User: The target is a peptidyl-prolyl cis-trans isomerase from Bacteroidota.

Target sequence: MITTASGLQYKTLKEGTGDKAKSGDEVFIHETMSYRNDSLLFDSRTLPTPVKVLIGGNQAIKGVDEGLRGMQQGEIRKMIVPPALSKRSGNPTFPHPDSVLVYEVELIEIVK

Starting nanobody, numbered sequentially: EVQLVESGGGLVQAGGSLRLSCVASGITTGLLYMAWYRQPPGNERDWVATIIYENTYYADSVKGRFTVSRDNAKNTLYLQMNSLEPEDTATYYCWDMGRHIWGQGTLVTVSS

A model of the two together, with the target as the first chain:
């Protein structure tokens, strides 16, 4: 696991190739979102097509936006997102608002 | 506590239009992972549409006729339903994937 200055933790589960995604890139991804106990909250693979994200466009939560940077096409990253890097921290309308979120993100494509 | 309340259902003739609303009551910090489902009489609940970040996804049976959108300032999810068919008759539910809560449903009846 690598820990960034923001407190995001990640590790590569599958290597990718080619250019590295960066701020300003549009990317297509698949993602799962769960609690640390593997309680699945969402799986994008149940959708007809991958999810498009503009990196740096205030679309994904802060932790996922950071974790996408440097990913290569075909790469799969496990991301452990602390509460401060999600929209859940301190919000009583979420279950477990101060728990970490665990993402597995596959970078399908960087749109050129 | 957050509750989802659907409204806008009713009786409409085939070919007509309705706009459903799903209001998230209570304090929310955004509706990033939302979906519409429907339950036809005597049947299982079927997926209709999903909105994630800035992405929208539709079941084949509603594609081109239904549009999902949201207004985060009002904590409201919308489903615009055009060119309604009798097969669209169902109780419609909104689903908050991030909070794992369902609305109570709103009935749509499309007469031939």
């Amino acid at each position: 696991m690598i820990t960034t200055a923001s407190g995001l933790q990640y590790k590569t589960l599958k290597e990718g190739t080619g250019d590295k995604a960066k701020s300003g890139d549009e990317v297509f991804i698949h993602e799962t979102m769960s609690y640390r106990n593997d309680s699945l909250l969402f799986d994008s693979r149940t959708l007809p097509t991958p999810v498009k994200v503009l990196i740096g466009g205030n679309q994904a939560i802060k932790g996922v936006d950071e974790g996408l940077r440097g990913m290569q096409q075909g790469e799969i990253r496990k991301m452990i997102v602390p509460p401060a890097l999600s929209k859940r921290s301190g919000n009583p309308t979420f279950p477990h608002p101060d728990s970490v979120l665990v993402y597995e993100v596959e970078l399908i494509e960087i749109v050129k | 506590e957050v509750q989802l309340v659907e409204s806008g259902g009713g009786l409409v003739q085939a070919g007509g239009s309705l706009r459903l609303s799903c209001v998230a009551s209570g304090i929310t910090t955004g509706l990033l992972y939302m979906a519409w489902y429907r339950q036809p009489p005597g049947n299982e609940r079927d997926w209709v549409a999903t909105i994630i970040y800035e992405n929208t996804y539709y079941a084949d049976s509603v594609k081109g006729r239904f549009t999902v959108s949201r207004d985060n300032a009002k904590n409201t999810l919308y489903l615009q339903m055009n060119s309604l068919e009798p097969e669209d008759t169902a109780t419609y539910y909104c689903w908050d994937m991030g909070r794992h809560i369902w609305g109570q449903g709103t009935l749509v009846t499309v007469s031939s």

Expert: All structures here are computed rather than measured, as is every judgment that binding rises, falls or holds steady.

User: The first trial is N55→W, in the binder's CDR2. What happens?

Expert: It comes out far behind in the prediction. N55 lies against target V51 and K52 and hydrogen-bonds to the K52 backbone. With tryptophan, no reliable binding arrangement emerges, so the site may need a small polar side chain.

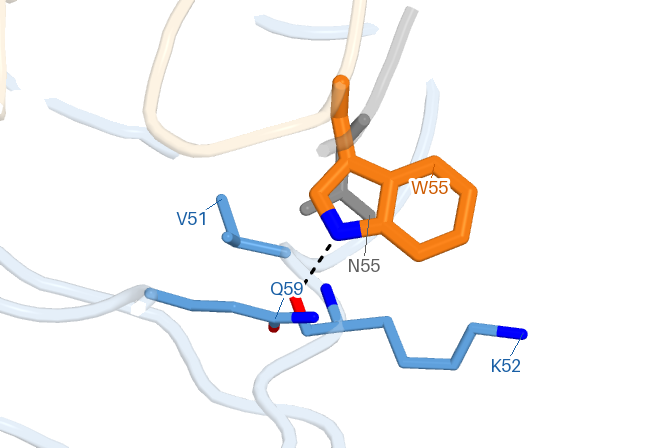
N55→W near target V51, K52 and Q59, with the old side chain gray, the new one orange and target residues blue. The close-ups each come from a single predicted structure, whose polar contacts are dashed; some don't hold up in repeat predictions, and the text doesn't count them.

User: And T29→L, in CDR1?

Expert: The modelled interaction gets stronger, making this the baseline. Threonine only grazes target N91 and F94, whereas leucine reaches target M33 and F94, a plausible hydrophobic match. Binder Y57 and G98 also gain hydrogen bonds, to the target's T49 backbone and Y35 respectively.

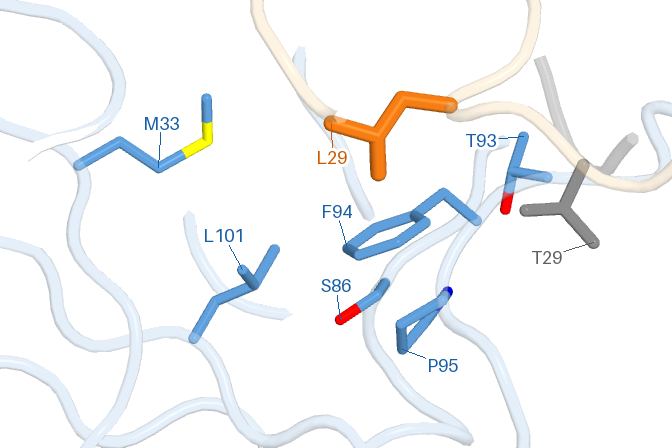
T29→L near target M33 and F94, with the old binder overlaid on the new pose.

User: What about Y33→F, also in CDR1?

Expert: It is far inferior by the score. Phenylalanine keeps contact with target M33 and F42, but lacks the hydroxyl that bonds to target E31 and Y103. The two newly gained hydrogen bonds disappear too. That hydroxyl probably anchors the ring.

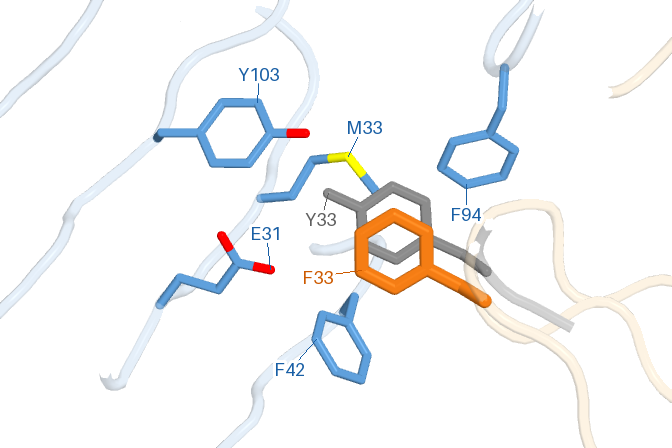
Y33→F among target E31, M33, F42, F94 and Y103.

User: How does M97→Y fare in CDR3?

Expert: It comes out ahead in the prediction and becomes the baseline. Both side chains rest on target F42, though an aromatic ring may fit it better. Elsewhere, binder W47 gains contact with target P48, while binder Y57 loses its bond to target T49.

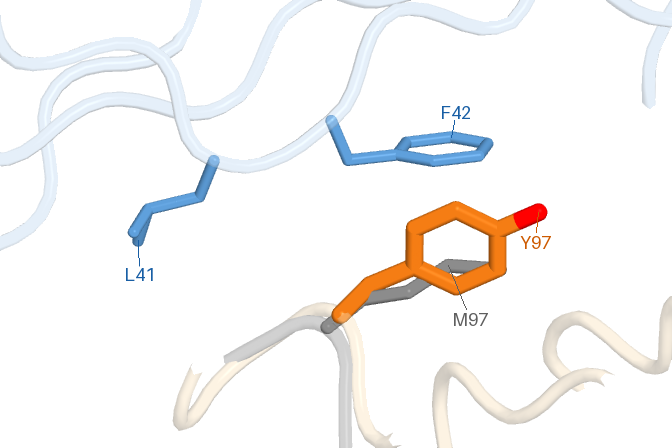
M97→Y beside target L41 and F42.

User: What does Y33→I + Y58→I do?

Expert: The modelled interaction gets much weaker. Isoleucine at 33 still touches target F42 and F94 but cannot hydrogen-bond to E31 or Y103. Binder position 58, in CDR2, loses its faint contact with target P48, and the nanobody shifts. The earlier phenylalanine result points toward position 33, though this pair cannot separate the effects.

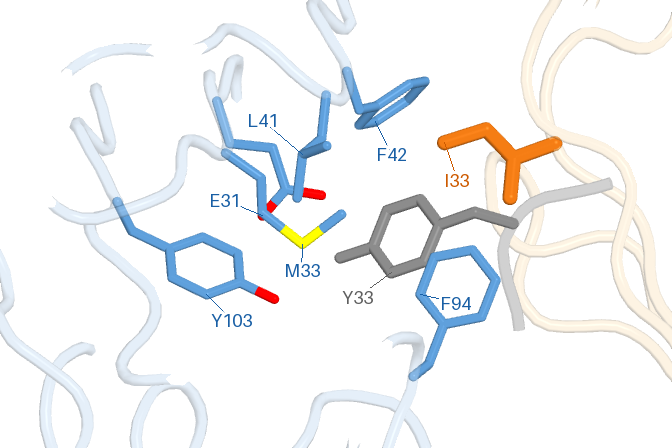
Y33→I near target E31, M33, F42 and Y103.

User: And Y53→S, in CDR2?

Expert: By the score it is greatly inferior. Y53 hydrogen-bonds to target E31 and also lies against V51, V53, Q59 and A60. Serine reaches only Q59, bonding to its backbone. The binder moves and its Y33 loses the bond to target Y103, suggesting that the large ring helps seat the whole interface.

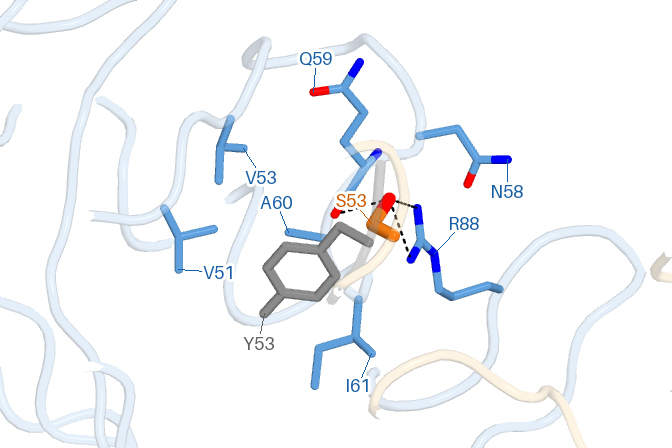
Y53→S near target V51, V53, Q59 and A60.

User: What happens with T50→D + Y57→H, both in CDR2?

Expert: The pair falls far behind in the prediction. Both original residues touch target L47, and Y57 also contacts target P48 and bonds to the P50 backbone. The variant has no dependable pose. Added charge and polarity may suit this nonpolar patch poorly.

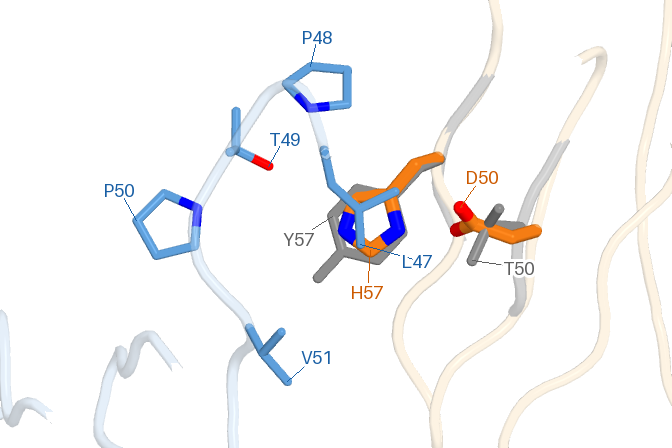
T50→D + Y57→H, overlaid on the earlier pose beside target L47, P48 and P50.

User: How about E54→K + Y57→G, in the same loop?

Expert: The modelled interaction weakens greatly. E54 touches target Q59 and forms a salt bridge with target R88; lysine reverses its charge, while glycine removes the ring at 57. Neither new residue keeps steady contact, and the binder docks differently. Either replacement could be responsible.

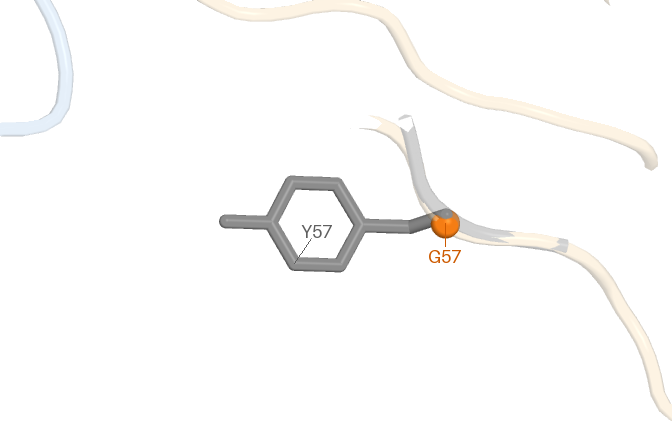
Y57→G with the old binder overlaid on the new pose and no target residue near enough to draw.

User: What does L32→Y do in CDR1?

Expert: It is inferior by the score. Leucine sits against target R88 and F94, while tyrosine contacts target I61 instead. Binder Y57 regains its bond to target T49, but that apparently does not compensate.

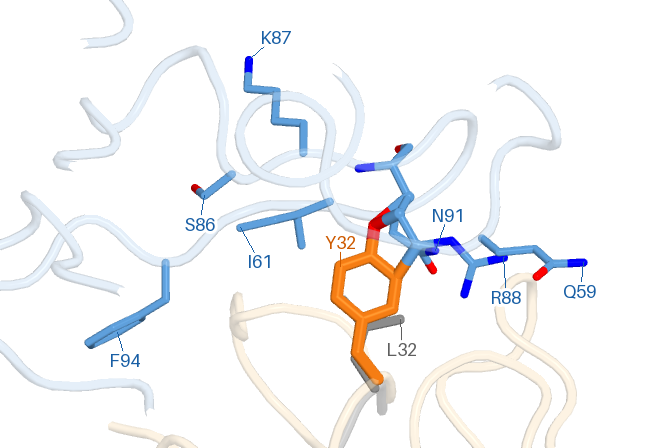
L32→Y near target I61, R88 and F94.

User: And E54→N?

Expert: The prediction is essentially level, so the baseline keeps E54. Asparagine retains contact with target Q59 but gives up the salt bridge to R88, which therefore seems to contribute little.

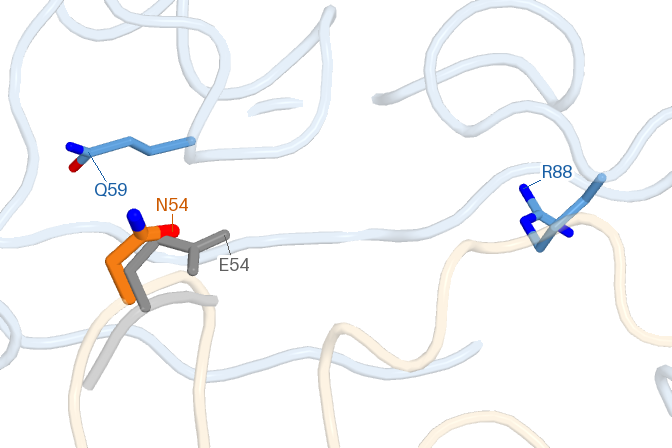
E54→N beside target Q59 and R88.

User: What about N55→L?

Expert: It lands far behind in the prediction. Leucine is close to asparagine in size, but its side chain cannot bond to the target's K52 backbone, and no convincing pose is found. Taken with tryptophan, this suggests that polarity matters here, beyond size alone.

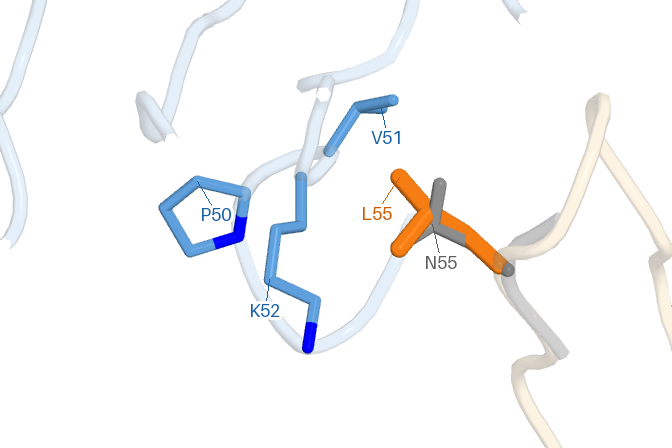
N55→L, overlaid on the earlier pose beside target P50, V51 and K52.

User: How does L32→Y + Y97→D fare?

Expert: The modelled interaction becomes much weaker. Y32 again trades target R88 and F94 for I61. D97 still touches target F42, but puts a charge against a nonpolar ring, and binder G98 loses its bond to target Y35. The drop exceeds that of L32→Y alone, so aspartate probably adds a cost.

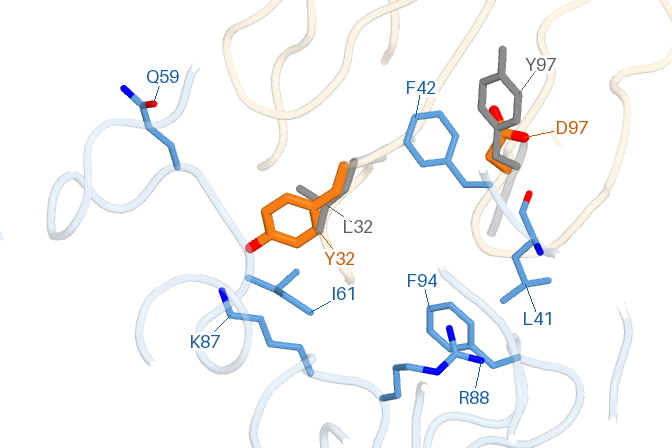
L32→Y + Y97→D near target F42, I61, R88 and F94.

User: And G98→R, in CDR3?

Expert: It comes out behind in the prediction. Glycine's backbone bonds to target Y35; arginine instead touches target M33 and F94 and bonds to the S86 backbone. The binder shifts, gaining contacts with target T93 but pulling its L32 and E54 off target R88. The long side chain may be hard to accommodate.

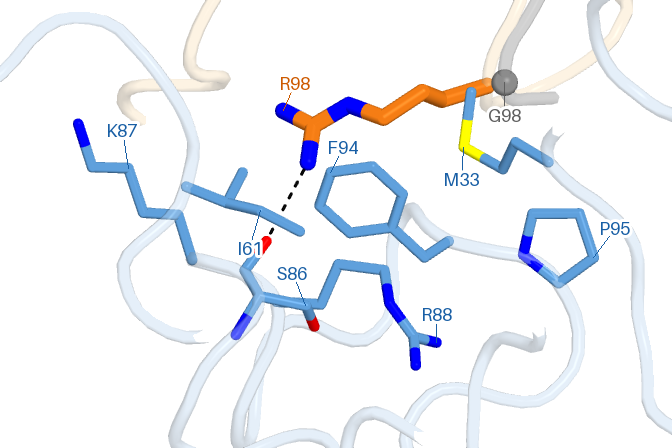
G98→R near target M33, S86, R88 and F94.

User: What does I52→L do in CDR2?

Expert: The variant is far inferior by the score. Isoleucine touches target F42 and V51, whereas leucine touches F42 and F94. The pose moves, and binder Y53 no longer rests against target E31. Since these residues are isomers, branching shape is the likely cause.

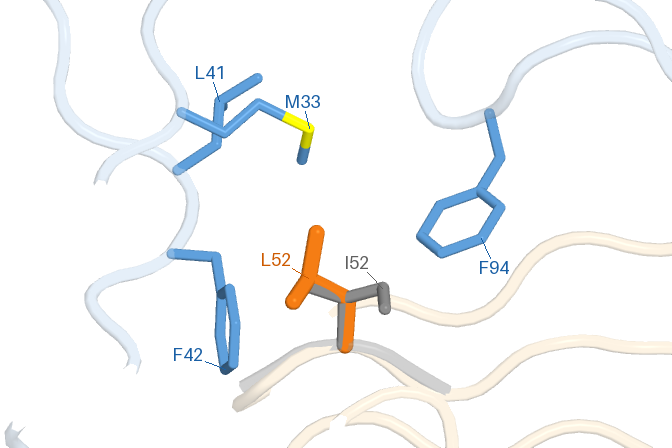
I52→L near target F42 and F94, with the old binder overlaid on the new pose.

User: How about Y33→W?

Expert: The modelled interaction gets far weaker. Tryptophan keeps target M33, F42 and F94 and adds I61, yet makes neither hydrogen bond to E31 or Y103. All three replacements tried here lose those bonds, and extra bulk appears to be no substitute.

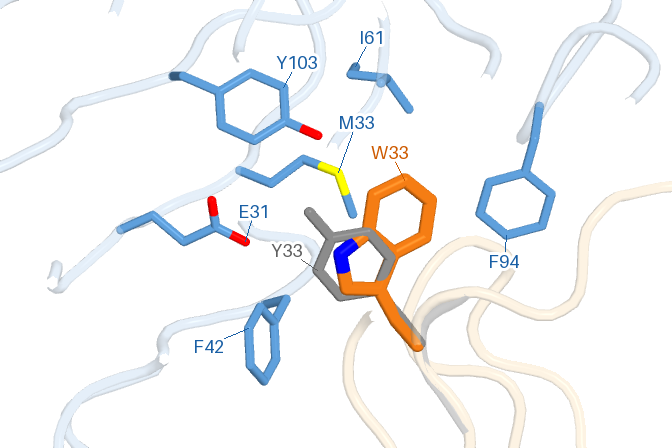
Y33→W among target E31, F42, I61, F94 and Y103.

User: What happens with T50→Y + Y57→W?

Expert: This pair is superior by the score and becomes the baseline. Y50 extends the contact from target L47 to P48. W57 keeps both of those, adds target V51, and hydrogen-bonds to T49 in place of the P50 backbone. Larger rings plausibly cover this nonpolar stretch better, though neither replacement is tested alone.

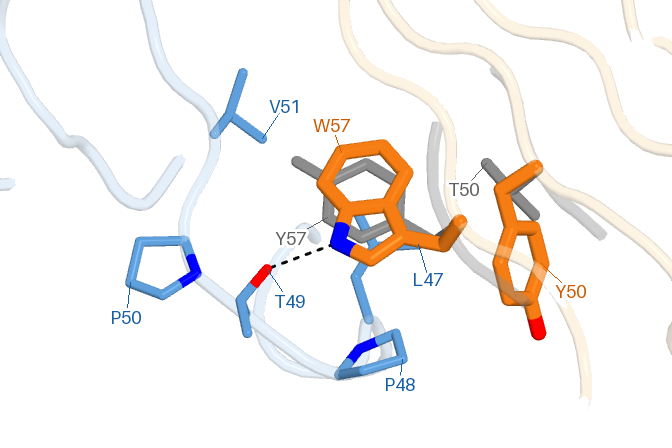
T50→Y + Y57→W along target L47, P48, T49, P50 and V51.

User: And L29→Q + L32→Y?

Expert: It falls behind in the prediction. L29 only brushes target F94 in this baseline, and glutamine makes fuller contact there. Y32, however, again leaves target R88 and F94 for I61. The result resembles L32→Y alone, leaving glutamine's effect unclear.

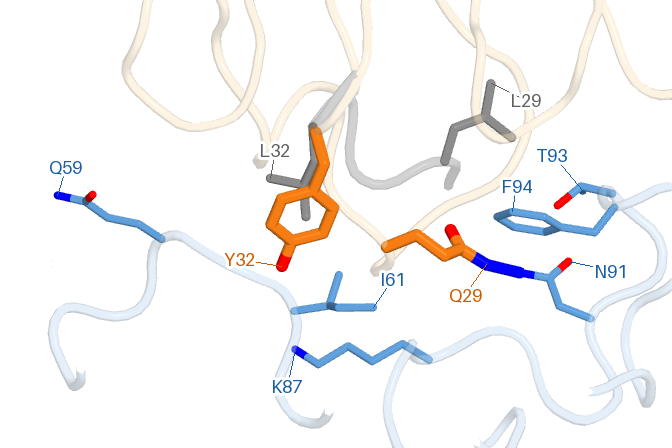
L29→Q + L32→Y near target I61 and F94, with the old binder overlaid on the new pose.

User: Which design is best overall?

Expert: The one carrying T29→L + M97→Y + T50→Y + Y57→W. It is far ahead of the start in the prediction, with a confidently modelled interface.

Final sequence: EVQLVESGGGLVQAGGSLRLSCVASGITLGLLYMAWYRQPPGNERDWVAYIIYENTWYADSVKGRFTVSRDNAKNTLYLQMNSLEPEDTATYYCWDYGRHIWGQGTLVTVSS

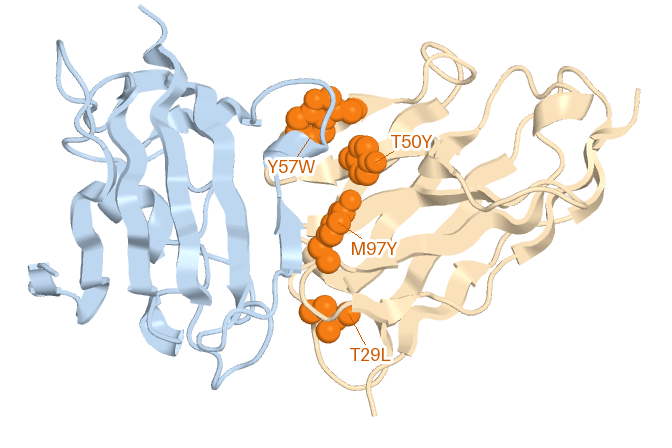
The final complex, with the target pale blue, the binder pale orange and the changed side chains as orange spheres.

User: What does this target want from a binder?

Expert: The predictions favor tyrosines at binder positions 33 and 53, both hydrogen-bonding to target E31, with Y33 also bonding to target Y103. They favor asparagine at 55 for the target's K52 backbone, and isoleucine at 52 and tyrosine at 97 against target F42.

Around that core, they prefer large aromatics at binder 50 and 57, as a pair, over target L47 and P48. They also favor leucine at 29 and 32, near target F94, and glycine at 98. Position 54 accepts glutamate or asparagine.

They argue against losing the hydroxyl at 33, shrinking 53, hydrophobic residues at 55, leucine at 52, and bulk at 32 or 98. Acidic residues facing target L47 or F42 also look unfavorable, though that evidence comes only from paired replacements.